User: Which surface of this bacterial winged helix-turn-helix transcriptional regulator does the 64-residue minibinder cover?

Target: MQADKIYRVLANAHRLQILEWLKSPTAHFQPQVDGDLVEDGVCAVLIAEKLGLTASTLSEHMRLLVDAGLVSTKKIKQWTFYRRDEQTIASIAKRLAEDL

Starting binder: SEEEILRIFFEILKEAKKLIKENEEDEDAEEVGESEKNVEIMKKMIKKFRRKVRERRRRRRRAQ

Model: Its two helices and connecting loop mainly cover the target's Tyr7 to Glu20 and Arg84 to Leu100, a largely nonpolar surface edged with charges. Every structure and binding outcome here is computed, and none is measured.

User: With that binder as the parent sequence, what happens to binding in the Phe10→Asp, Glu34→Pro mutant?

Model: It likely goes up. Binder Phe10 lies against target Arg84 and Ile89, whereas Asp10 forms salt bridges with target Lys23 and Arg84. In the binder's loop, Pro34 gives up bridges to target Arg8 and Arg15 but still touches Arg8. An acid may suit the basic patch, and proline may stiffen the loop, though neither effect is isolated. Both replacements join the parent sequence.

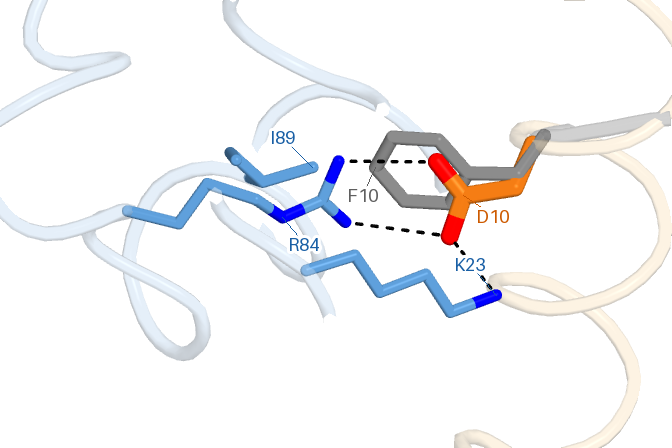
Phe10→Asp, with the old side chain gray, the new one orange, and target Lys23, Arg84 and Ile89 blue. Throughout, dashed lines are the polar contacts of just the one model drawn; the description keeps to bonds found in a majority of the models.

User: Is binding better after Ile5→Val and Glu31→Asp, or not?

Model: Not better; it is predicted to be unchanged. The smaller valine still reaches target Ala93. Binder residue 31 loses its backbone hydrogen bond to target Asn12, apparently at little cost. The parent sequence stays.

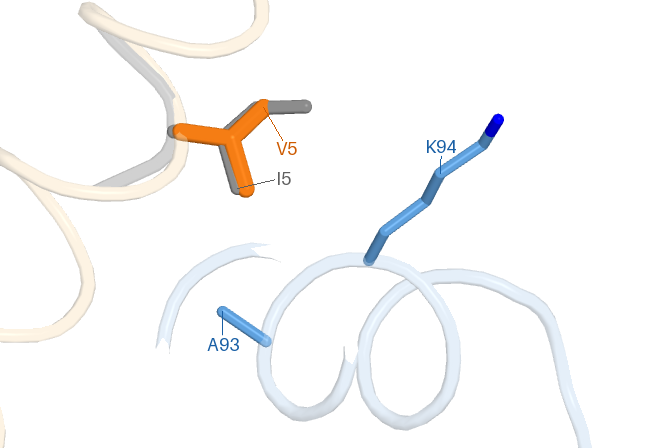
Ile5→Val beside target Ala93 and Lys94.

User: Following Glu31→Tyr and Lys43→Thr, how does the binder compare with the parent sequence?

Model: It is predicted to bind comparably, so neither is kept. Tyrosine also loses the backbone bond to target Asn12, while threonine preserves the contact with target Tyr7. Binder Glu30 gains a hydrogen bond to target Thr57, perhaps compensating.

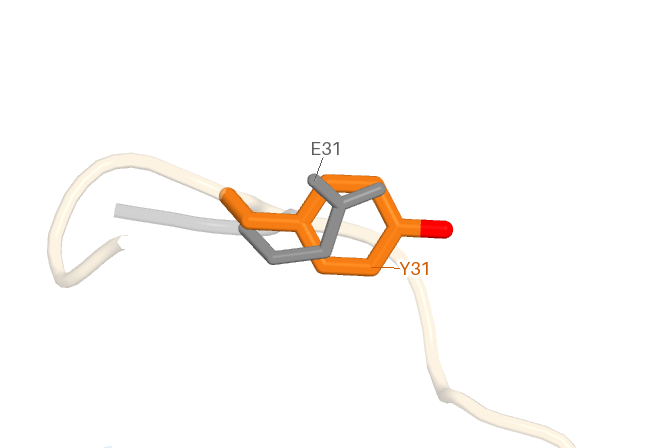
Glu31→Tyr, with no target residue close enough to draw.

User: Should I expect Lys14→Ala and Glu36→Asp to leave binding intact, or change it?

Model: Expect it to stay intact. Binder Lys14 only grazes target Glu20 in the parent sequence, so alanine sacrifices little. The shorter Asp36 loses the salt bridge to target Arg8, which suggests that bridge is dispensable. Neither is carried forward.

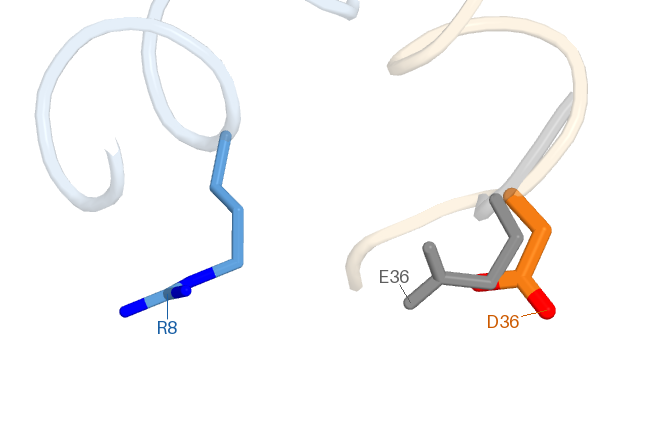
Glu36→Asp with target Arg8.

User: What happens to binding with Glu31→Arg and Met42→Phe?

Model: It likely rises. Arginine retains the backbone bond to target Asn12. Phenylalanine keeps methionine's contacts with target Tyr7, Leu10 and Ala11, though not Leu16. A rigid ring may fill this nonpolar patch better, but the contacts don't establish which replacement helps. This mutant becomes the parent sequence.

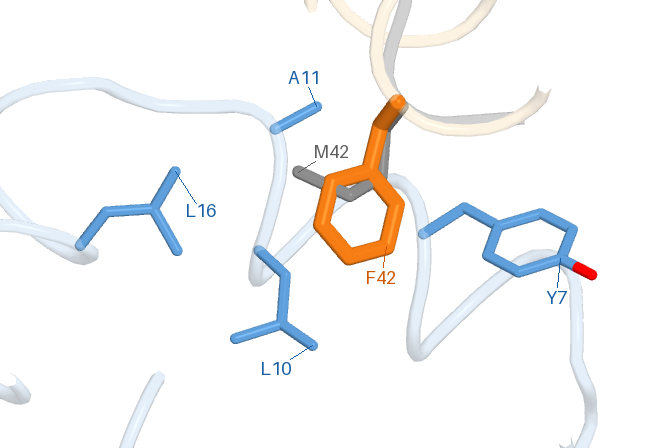
Met42→Phe among target Tyr7, Leu10, Ala11 and Leu16.

User: Is binding better after Val32→Gln and Phe49→Ile, or not?

Model: No, it is predicted to be far worse. Binder Val32 nestles against target Glu60 and His61 and bonds through its backbone to Arg15; glutamine holds none of these. Binder Phe49 spans target Ala93, Leu96 and Ala97, while isoleucine only brushes Ala97. Both the loop and the second helix seem to lose an anchor, and the pair is dropped.

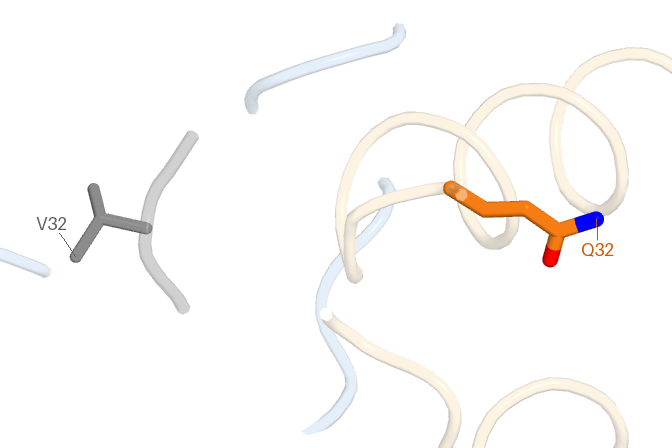
Val32→Gln, with the old binder overlaid on the new placement and no target residue near enough to draw.

User: Following Ile20→Leu and Gly33→Glu, how does binding compare?

Model: It is comparable in the predictions. Leucine keeps the contacts with target Ala11 and Ala13 and adds Asn12. Glutamate bridges to target Arg8 where glycine has no steady partner, but exposed salt bridges often gain little because water competes for the charges. The parent sequence stands.

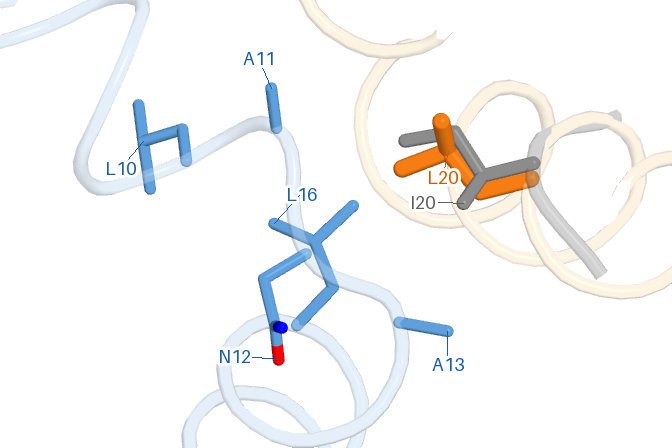
Ile20→Leu near target Leu10, Ala11, Asn12, Ala13 and Leu16.

User: Should I expect Gly33→Glu with Asn38→Asp to preserve binding, or change it?

Model: Expect it to be preserved. The bridge to target Arg8 appears again, and aspartate touches target Ala11 as asparagine does. Elsewhere in the loop, hydrogen bonds are gained and lost, possibly cancelling out. Neither replacement is adopted.

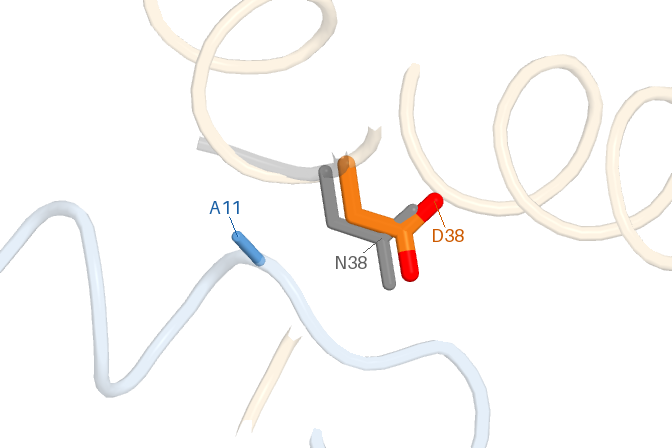
Asn38→Asp beside target Ala11.

User: What happens to binding when Gly33→Glu comes with Ile46→Met?

Model: It likely stays put. Methionine takes over isoleucine's contact with target Tyr7, and glutamate again pairs with target Arg8 without evident benefit. An added contact need not improve a design, and the parent sequence remains.

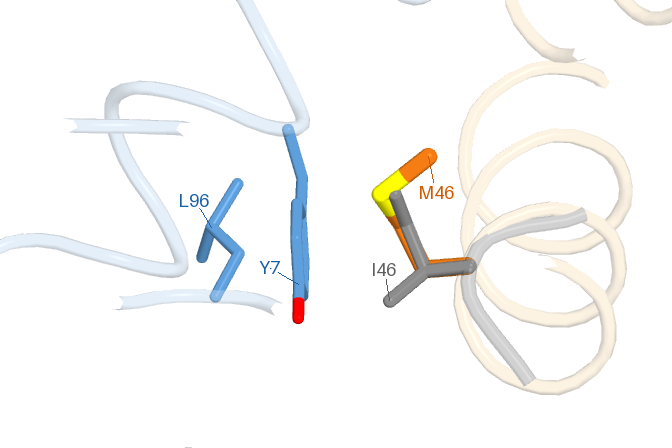
Ile46→Met with target Tyr7 and Leu96.

User: Is binding better after Lys43→Ile and Arg50→Phe, or not?

Model: No. Predicted binding is much worse, and both are discarded. Isoleucine still meets target Tyr7. Phenylalanine rests against target Ala97 and Leu100 but cannot supply arginine's hydrogen bond to the backbone of Leu96. Since binder position 43 tolerates threonine, losing Arg50 is the likelier cause, though it isn't isolated.

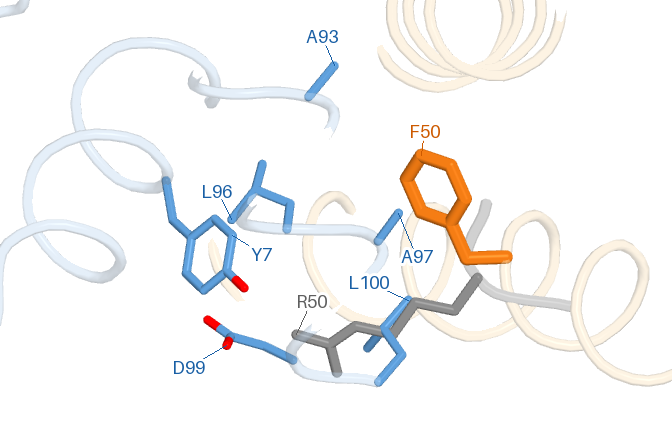
Arg50→Phe with target Tyr7, Ala93, Leu96, Ala97, Asp99 and Leu100.

User: Following Phe9→Arg and Phe49→Tyr, how does the mutant compare with the parent sequence?

Model: It is modelled to bind far worse. Binder Phe9 covers target Ile89, Ala93 and Leu96; arginine abandons them and sits near the target's similarly charged Lys23. Tyrosine retains only target Ala97, and binder Asp10 loses its bridge to target Arg84. Added polarity probably disrupts this hydrophobic patch, so neither is kept.

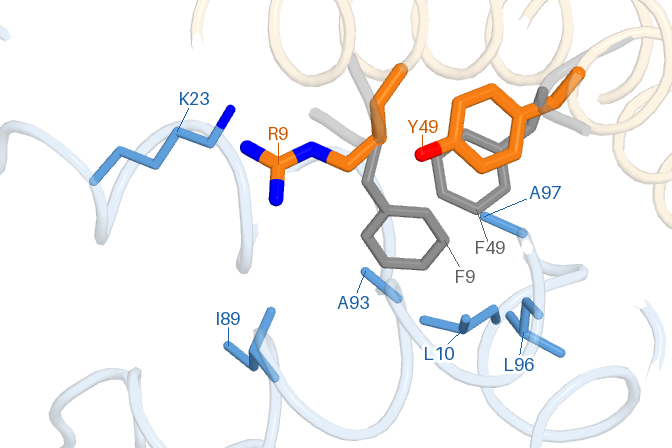
Phe9→Arg and Phe49→Tyr with target Leu10, Lys23, Ile89, Ala93, Leu96 and Ala97.

User: Should I expect Phe42→Trp and Val53→Ile to leave binding intact, or change it?

Model: Expect a change for the worse. Tryptophan gains a hydrogen bond to the backbone of target Leu10 but loses Tyr7, while isoleucine, like valine, touches target Ala97. The larger ring may fit awkwardly, as binder Leu13 also shifts from target Leu16 to Leu10. The parent sequence is retained.

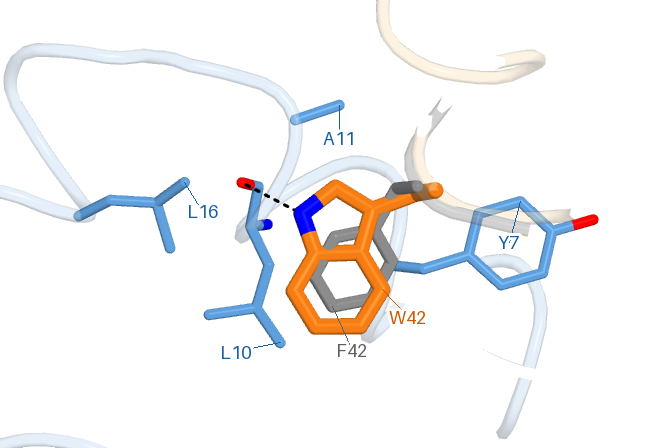
Phe42→Trp among target Tyr7, Leu10, Ala11 and Leu16.

User: What happens to binding in the Val39→Asp, Arg50→Phe mutant?

Model: It likely goes down. Aspartate loosens valine's contact with target Arg8 and forms no salt bridge, despite the opposite charge. Phenylalanine touches target Leu96 and Leu100 but again lacks the hydrogen bond to the backbone. Either loss could matter, and both replacements are set aside.

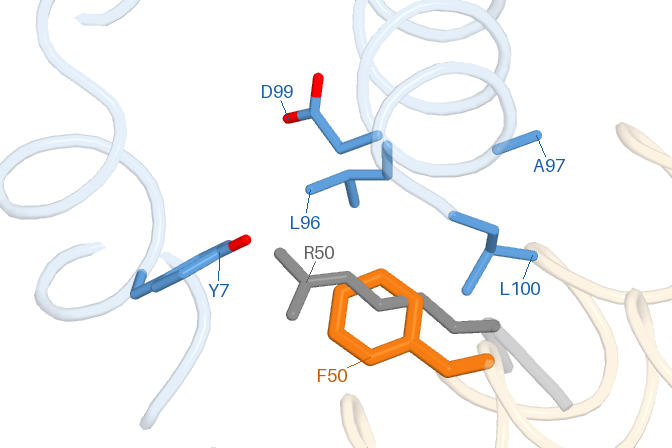
Arg50→Phe with target Tyr7, Leu96, Ala97, Asp99 and Leu100.

User: Is binding better after Arg31→Phe and Val39→Pro, or not?

Model: No, the prediction is far worse, and neither is kept. Binder residue 31 loses its backbone bond to target Asn12, and residue 39 loses hold of target Arg8. Other mutants shed that bond harmlessly, so suspicion falls on proline, which tends to distort helices like the one it enters here.

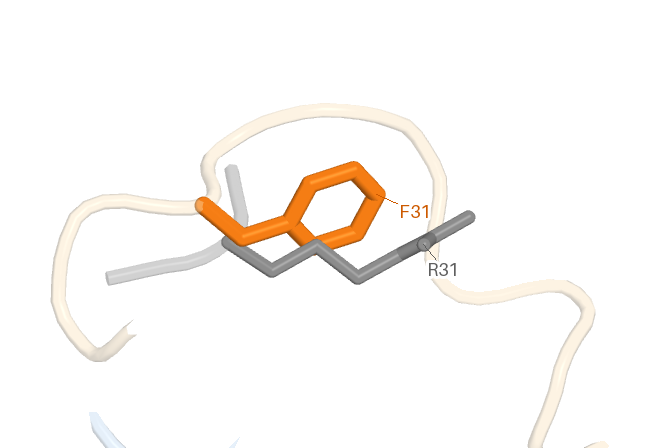
Arg31→Phe, with no target residue within drawing range.

User: Following Lys14→His and Lys21→Met, how does the binder compare?

Model: It is expected to bind comparably. Histidine turns lysine's contact with target Glu20 into a hydrogen bond, and methionine lies against target Ala13 as lysine does. Both positions seem tolerant, and the parent sequence is unchanged.

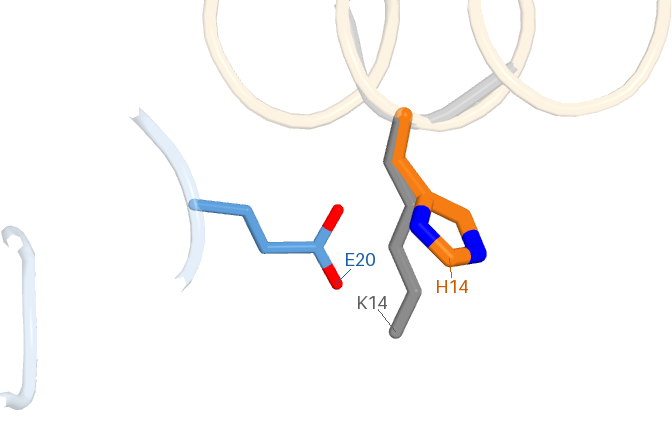
Lys14→His beside target Glu20.

User: Should I expect Leu6→Val and Lys17→Arg to leave binding intact, or change it?

Model: They are predicted to leave it intact. Valine keeps target Ala90 but loses Ile89. Arginine reproduces lysine's contacts, including the hydrogen bond to target Gln17 and the bridge to Glu20, so either long, basic side chain seems to serve. Neither replacement is carried forward.

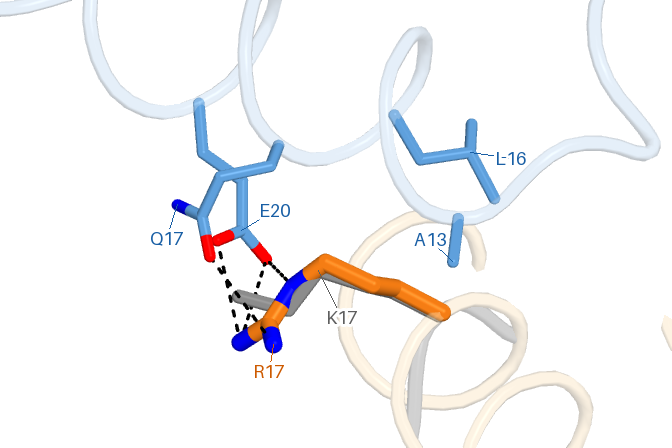
Lys17→Arg with target Ala13, Leu16, Gln17 and Glu20.

User: Which design is best overall?

Model: The one carrying Phe10→Asp, Glu31→Arg, Glu34→Pro and Met42→Phe, which has a confidently modelled interface and is predicted to bind better than the start.

Final binder: SEEEILRIFDEILKEAKKLIKENEEDEDAERVGPSEKNVEIFKKMIKKFRRKVRERRRRRRRAQ

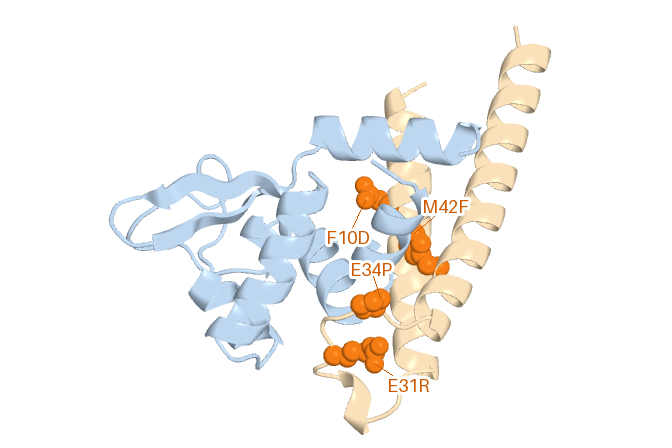
The final complex, with the target pale blue, the binder pale orange, and side chains that differ from the start as orange spheres.

User: What does this target want from a binder?

Model: The predictions favor phenylalanines at binder positions 9 and 49, over the target's nonpolar Ile89, Ala93, Leu96 and Ala97, and another at 42, against target Tyr7, Leu10 and Ala11. Around these, they favor an acid at 10 for target Lys23 and Arg84, a long basic residue at 17 for target Glu20, and arginine at 50 for the backbone of target Leu96. Valine suits binder positions 32 and 39, and the preferred loop includes Arg31 and Pro34.

Because the replacements come in pairs, these individual roles are inferences. The predictions give little reason to add salt bridges to target Arg8. They argue against polar residues at binder positions 9, 32 and 39, isoleucine or tyrosine at 49, tryptophan at 42, phenylalanine at 50, and proline in the helix at 39.